The target was a PilZ domain-containing protein from Acidobacteriota: MPVKASWIDEESGKKVNVLGTTENIGESSALVNLEVLPPVGSEVKLRILEEEKTIIEVSTKVIRVERDPSKPLAALSVLVNLKKWKDVAMEAAQKWVTRHWQLNYEEEWVN

The starting binder was a nanobody, numbered sequentially along its chain: EVQLVESGGGLVQAGGSLRLSCVASGITIEFLVLAWYRQPPGNERDWVATILITTPLYADSVKGRFTVSRDNAKNTLYLQMNSLEPEDTATYYCWDDDREIWGQGTLVTVSS

Computed backbone of the complex, before any changes:
């Protein structure tokens, strides 16, 4: 799912906005591919987008980052708005299962 | 219509304290990135403090003296200013970073 991640640069106090996508969503967590990685331990406002509209926003904490230039990843732990996040995570898990079945069917058929 | 209205400014002696308020209308502040800026007389606006959803950040010049906070029930952003110095004299502005909206400002004057 498309996301927008926002955090504050500690030196300037200015907001940093970064676009990305979800790699994985858990009940209280997300693994996100971001064009620029936030500092570990920082708070990140994460917005999930659908049709370019925000469907949910949550406060998260950066647990770790993976600095692979081809696939930069941030692991986020959800802090605020967790109840609504669980609803989004459950819906996303259902869509992922459906798409995973479709992809596996296509691979078997083509192969 | 979305508006930010600051209040709580005034004249205070050095070493004193003030609490500024910024009341939002037409929008809920709960998930907004909100900030305080100040404009000293004859100078540019300087960043003072920002609060992401939970985490406050401060300019070096105000760390330990100023505290930013929000009250979602009152839809209000606060700036508690302690140990005020004459150099803190400025018009203080509330800023909604998500919509790029300024408040009208509240004047703080710190006398010697």
């Amino acid at each position: 799912m498309p996301v927008k991640a926002s955090w504050i640069d500690e030196e300037s106090g200015k907001k940093v906005n970064v676009l990305g996508t979800t790699e994985n969503i858990g009940e209280s967590s997300a693994l996100v591919n971001l064009e620029v990685l936030p500092p570990v331990g920082s708070e990140v406002k994460l917005r999930i987008l659908e049709e370019e509209k925000t469907i949910i926003e949550v406060s998260t904490k950066v647990i770790r980052v993976e600095r692979d230039p081809s696939k930069p990843l941030a692991a986020l732990s959800v802090l605020v708005n967790l109840k609504k996040w669980k609803d989004v995570a459950m819906e996303a898990a259902q869509k992922w299962v459906t798409r995973h079945w479709q992809l596996n069917y296509e691979e078997e058929w083509v192969n | 219509e979305v508006q930010l209205v600051e209040s709580g400014g005034g004249l205070v002696q050095a070493g004193g304290s003030l609490r500024l308020s910024c009341v939002a209308s037409g929008i809920t502040i709960e998930f907004l990135v909100l900030a305080w800026y100040r404009q000293p007389p004859g100078n540019e606006r300087d960043w003072v403090a920002t609060i992401l959803i939970t985490t406050p950040l401060y300019a070096d010049s105000v760390k330990g003296r100023f505290t930013v906070s929000r009250d979602n029930a009152k839809n209000t952003l606060y700036l508690q200013m302690n140990s005020l110095e004459p150099e803190d004299t400025a018009t203080y502005y509330c800023w909604d970073d998500d919509r790029e909206i300024w408040g009208q400002g509240t004047l703080v004057t710190v006398s010697s």

All structures and outcomes described here came from computation, and none from experimental measurement.

The first variant, L32->A/V33->T/T54->R, was expected to bind more strongly than the starting nanobody and became the working design. In CDR1, T33 kept valine's packing against target K15 and added a hydrogen bond to K45, while position 32 only grazed K45 before and after. In CDR2, R54 gave up threonine's side-chain hydrogen bond to target E43 but kept the backbone one and reached V80. Threonine's hydroxyl and arginine's length may both have helped, but no single mutation could be credited.

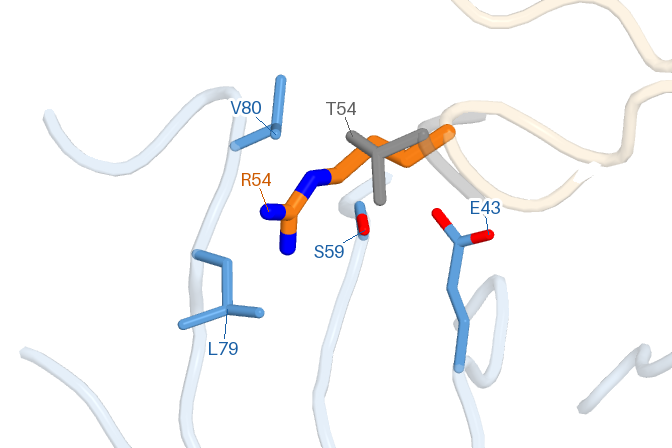
T54->R near target E43, S59, L79 and V80, with the old side chain in gray, the new one in orange and target residues in blue. Dashes in these pictures mark polar contacts in a single prediction; the text follows the consensus of the predictions, so the two can differ.

Following T50->N/L57->G, predicted binding was about the same, and the working design stayed as it was. Both original CDR2 residues had packed against target I8. N50 instead hydrogen-bonded to the backbone of target G13, while G57 made little contact. Binder W47 and T55 picked up packing on target K14 and I8, respectively, so gains and losses may have balanced.

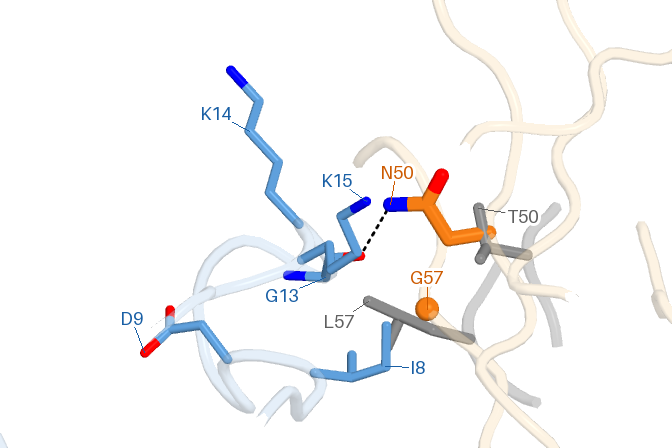
T50->N/L57->G near target I8, G13, K14 and K15.

With D98->Q in CDR3, the binder performed much like the working design in the predictions, and the mutation was not kept. The aspartate had formed salt bridges with target K15, K45 and R47, but also sat close to the like-charged E57. Neutral glutamine removed attraction and repulsion together, and the pose shifted. Those salt bridges were apparently dispensable in this background.

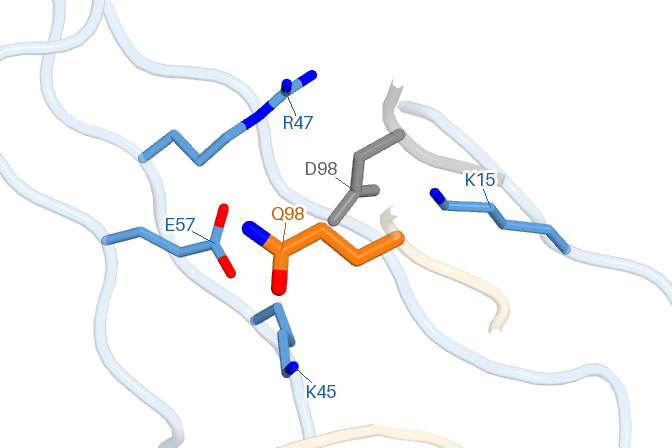
D98->Q near target K15, K45, R47 and E57.

L52->G was predicted to reduce affinity sharply, leaving no reliable model of the complex. This CDR2 leucine had lain across two target strands, touching S6, W7 and I8 on one and E43, V44 and K45 on the other. Glycine has no side chain to fill that space, so the mutation probably removed a central anchor.

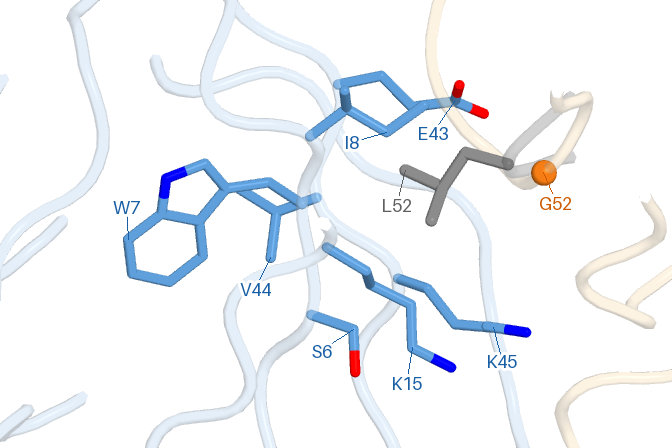
L52->G laid onto the earlier design's pose, near target S6 to I8 and E43 to K45.

There was reason to expect much weaker binding from L52->N/L57->F, which could not be placed confidently on the target. Asparagine is close to leucine in size, but its polar amide would be a poor substitute in hydrophobic packing. Phenylalanine also added bulk where L57 had met target I8 and G13, so either mutation could have contributed.

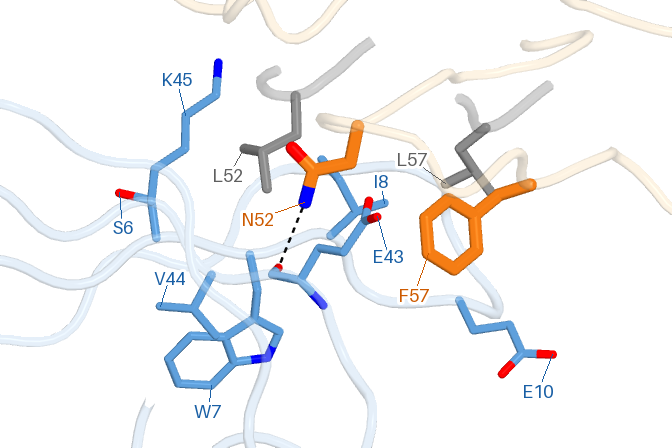
L52->N/L57->F near target W7, I8, E10, E43 and K45.

After L57->P alone, modelled binding was severely impaired and the pose became uncertain. Losing leucine's contacts with target I8 and G13 seemed an insufficient explanation, since glycine had been tolerated here alongside N50. More likely, proline's ring and missing amide hydrogen disturbed the backbone at the end of CDR2.

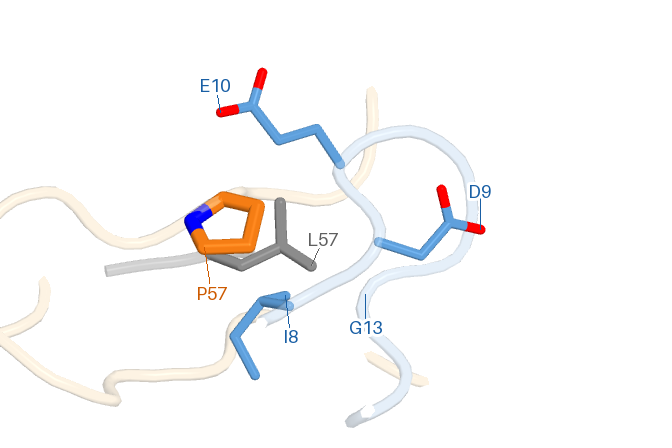
L57->P near target I8, D9, E10 and G13.

The L52->I/D97->S/D98->E variant fell far below the working design in predicted binding, with no dependable pose. Isoleucine kept position 52 hydrophobic but branched closer to the backbone, which may have spoiled its fit between the target strands. In CDR3, serine removed the charge that had paired with target K15, and glutamate lengthened the neighboring acid. Their effects could not be separated.

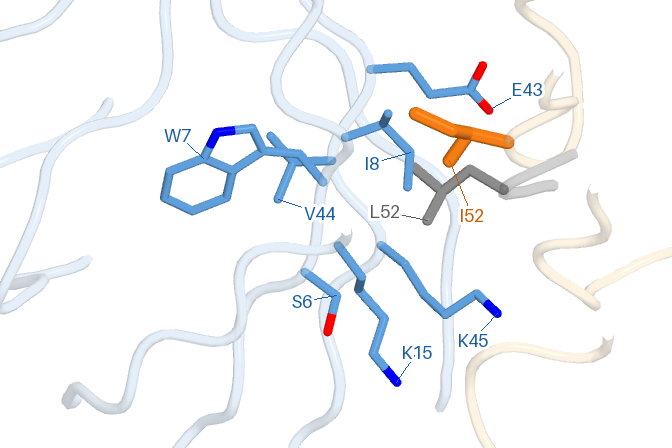
L52->I near target S6 to I8, K15 and E43 to K45.

T33->V/I53->L/R54->T was computed to be strongly affinity-reducing and gave no convincing complex. Valine lacked the hydroxyl for T33's hydrogen bond to target K45, and threonine lacked arginine's reach toward V80. Both, however, had been present in the starting nanobody, which did adopt a pose. That cast suspicion on leucine at CDR2 position 53, where isoleucine had packed against target K45 and S59.

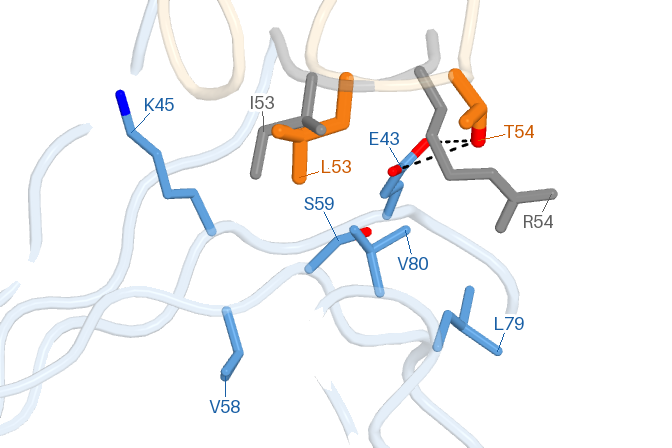
I53->L/R54->T near target E43, K45, S59 and V80.

T50->V was expected to strengthen binding, and it was carried into the working design. Both side chains packed against target I8, but valine replaced a hydroxyl with a methyl group while keeping nearly the same shape, presumably a better match for a hydrophobic neighbor. Elsewhere, binder D97 gained packing on target K15, and D98 no longer sat close to E57.

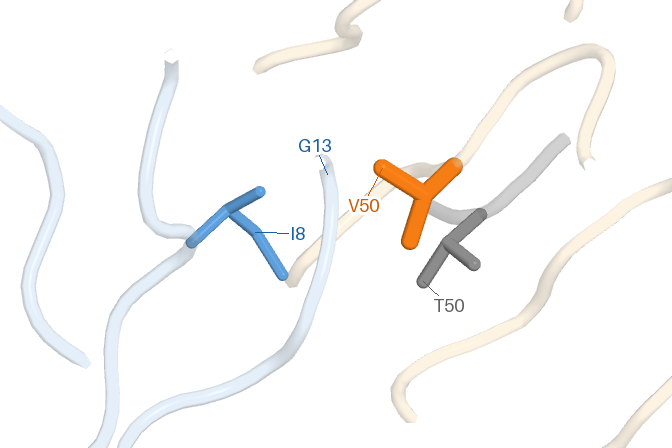
T50->V near target I8 and G13.

Following F31->L/V50->A/T55->I, predicted binding dropped steeply and no trustworthy pose remained. F31 in CDR1 had packed against target E57, V80 and N81, V50 against I8, and T55 in CDR2 had hydrogen-bonded to E43. The variant shrank two packing side chains and removed a hydroxyl beside a carboxylate, any of which could have been costly.

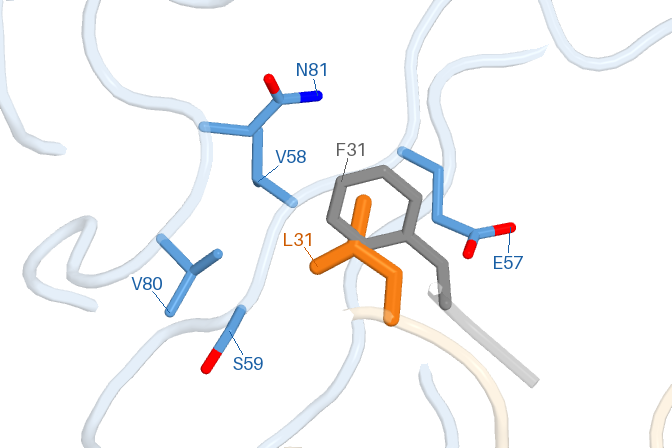
F31->L near target E57, V58, S59, V80 and N81.

With F31->Y/I53->V/D98->V, the binder did far worse than the working design in the calculations and had no well-defined placement. Tyrosine added a hydroxyl to the ring lying by target E57 and V80, V53 offered less surface to K45 and S59, and V98 put a hydrophobic group where aspartate had faced basic residues. The responsible mutation remained unclear.

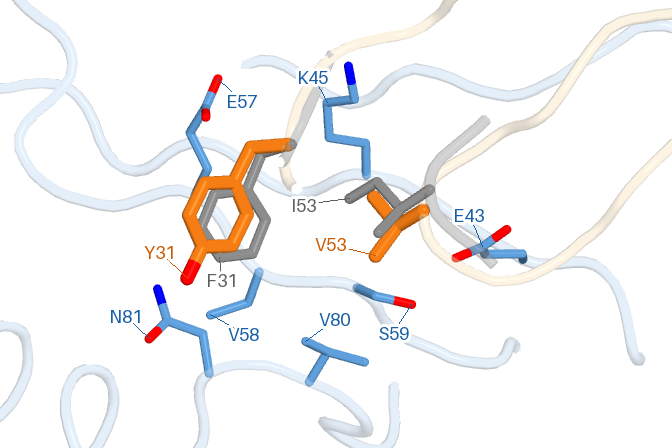
F31->Y/I53->V laid onto the earlier design's pose, near target K45, E57, S59 and V80.

A32->L/T33->V/I53->L was modelled as a large loss of affinity, again without a credible pose. The first two mutations restored the starting CDR1, giving up the side-chain hydrogen bond to target K45. This was the second poor result combining V33 with L53, consistent with a preference for isoleucine's shape against target K45 and S59, although L53 was not tested alone.

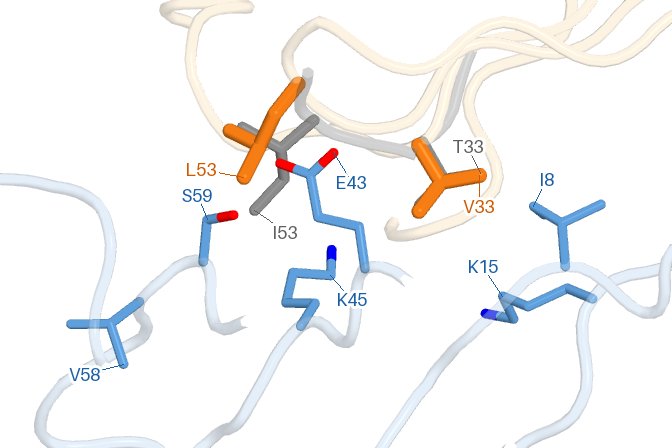
T33->V/I53->L near target K15, E43, K45 and S59.

Much weaker binding was also expected from F31->L/I53->T/D98->N, whose position on the target was unresolved. Leucine offered less surface than phenylalanine to target E57, V80 and N81, and threonine made position 53 smaller and more polar. Asparagine removed the salt bridges at 98, but glutamine had done that earlier at little cost, making the packing changes the likelier culprits.

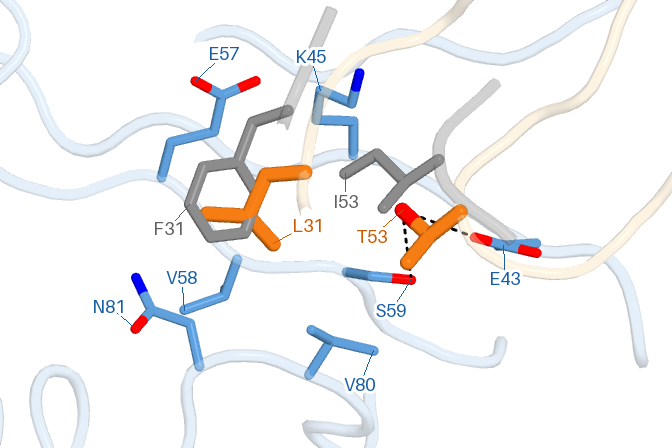
F31->L/I53->T near target K45, E57, S59, V80 and N81.

After L52->A, the computed binding was drastically poorer and no pose could be trusted. Unlike glycine, alanine adds little backbone flexibility, so this result pointed more directly to the missing side chain. A methyl group apparently could not span target W7, I8 and E43 to K45 as leucine had.

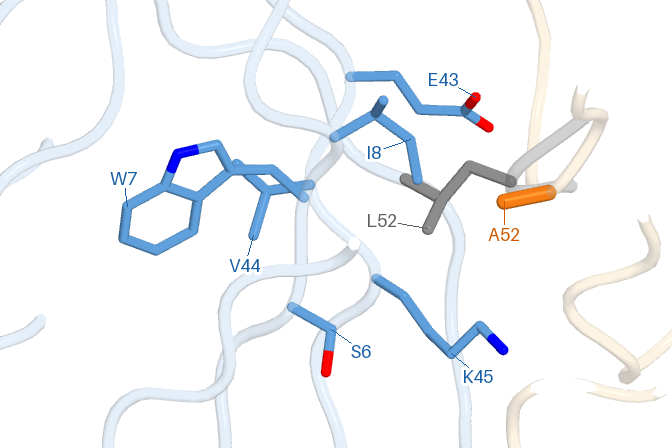
L52->A laid onto the earlier design's pose, near target S6 to I8 and E43 to K45.

V50->Q/D98->Q left the binder well behind the working design in predicted binding, with no reliable complex. Q98 again removed the charge facing target K15, K45 and R47, a change tolerated when position 50 was threonine. The long, polar Q50 may therefore have fitted poorly against target I8, though the two mutations could also have acted together.

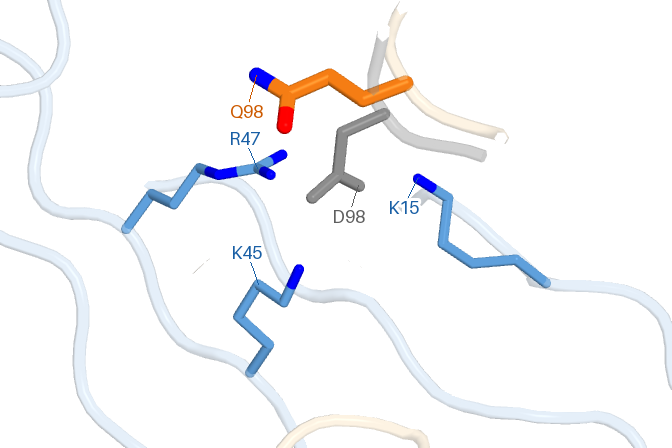
D98->Q laid onto the earlier design's pose, near target K15, K45 and R47.

F31->N/L52->G/R54->T was predicted to lower affinity greatly, and the binder settled into a shifted pose. N31 kept packing on target V80 but lost the backbone hydrogen bond to K45, G52 scarcely reached E43, and T54 regained its side-chain hydrogen bond to E43. Binder I53 moved from target K45 and S59 to L79 and V80. Losing L52 could have sufficed to explain the drop, given its effect alone.

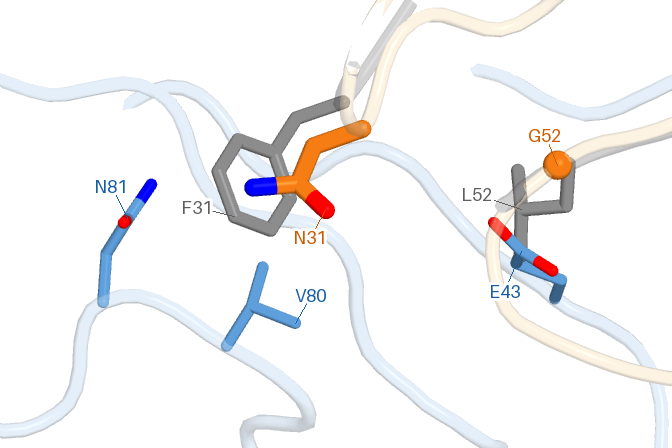
F31->N/L52->G near target E43, V80 and N81, with the old binder laid onto the new pose.

T33->W was expected to weaken binding and was not retained. Threonine's contacts with target K15 and K45 gave way to broad indole packing across S6 to I8 and E43 to K45, the surface L52 had covered. The pose shifted, binder L52 lost target W7, and binder F31 lost its backbone hydrogen bond to K45. Tryptophan seemed to compete with the existing anchors.

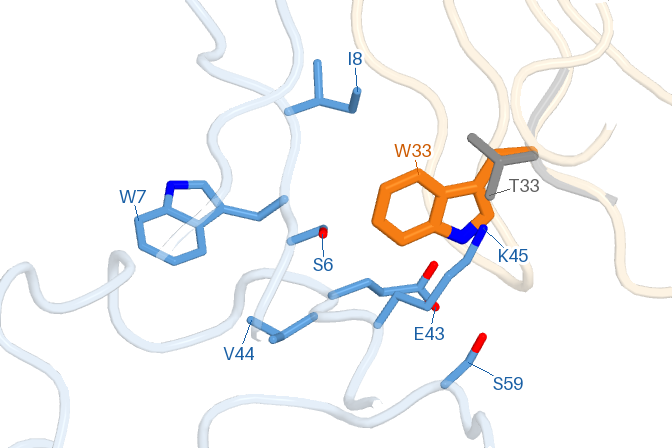
T33->W near target S6 to I8 and E43 to K45, with the old binder laid onto the new pose.

Following F31->M/L57->N, predicted binding improved, and both mutations entered the working design. M31 preserved the backbone hydrogen bond to target K45 and the packing on E57, V80 and N81, and it also reached V58. N57 stayed against target I8 but lost E10, while framework W47 gained contact with target S12. Flexible methionine may have followed the surface better than a rigid ring, although its contribution was not isolated.

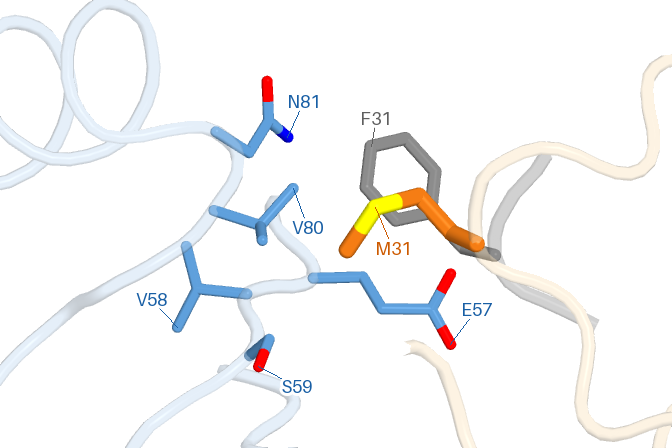
F31->M near target E57, V58, S59, V80 and N81.

Tried in this new background, L52->G put the binder far below the working design in predicted binding, and a confident pose was lost once more. M31 and N57 evidently could not compensate for removing leucine's packing on target W7, I8 and E43 to K45.

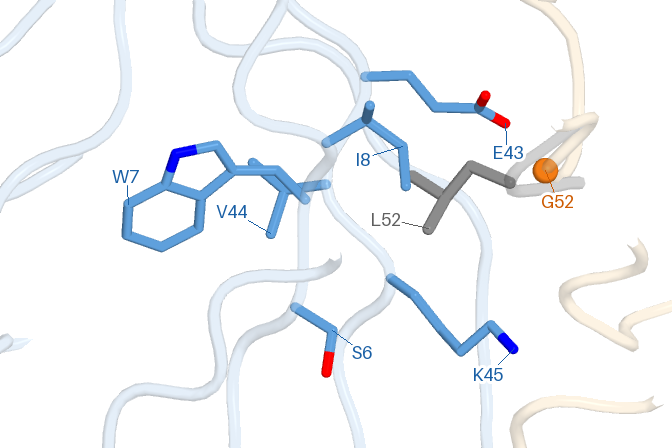
L52->G laid onto the earlier design's pose, near target W7, I8, E43, V44 and K45.

The best design overall carried F31->M/L32->A/V33->T/T50->V/T54->R/L57->N. It had a confidently modelled interface and was predicted to bind far better than the starting nanobody: EVQLVESGGGLVQAGGSLRLSCVASGITIEMATLAWYRQPPGNERDWVAVILIRTPNYADSVKGRFTVSRDNAKNTLYLQMNSLEPEDTATYYCWDDDREIWGQGTLVTVSS

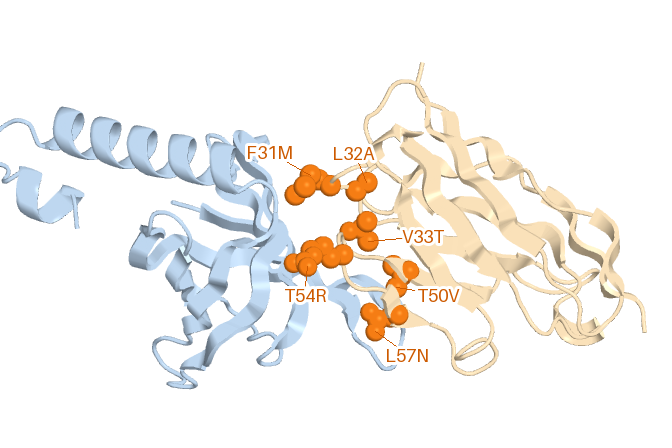
The whole final complex, with the target in pale blue, the binder in pale orange and side chains that differ from the start as orange spheres.

Taken together, the predictions favored a binder that covered the target strands around I8 and E43 to K45 with closely fitted aliphatic side chains. Leucine at 52 was the clearest requirement, supported by valine at 50 against target I8 and, less certainly, isoleucine at 53 against K45 and S59. At position 31, methionine or phenylalanine suited the patch formed by target E57, V80 and N81, with a backbone hydrogen bond to K45.

Around that core, the favored design had a small hydrogen-bonding threonine at 33 for target K45, R54 and T55 hydrogen-bonding to E43, and aspartates at 97 and 98 facing K15 and K45, though the charge at 98 could be spared in one background. The predictions argued against shrinking L52, putting tryptophan at 33 or introducing proline at 57. With less certainty, they also disfavored reshaping I53 or placing a long polar side chain at 50.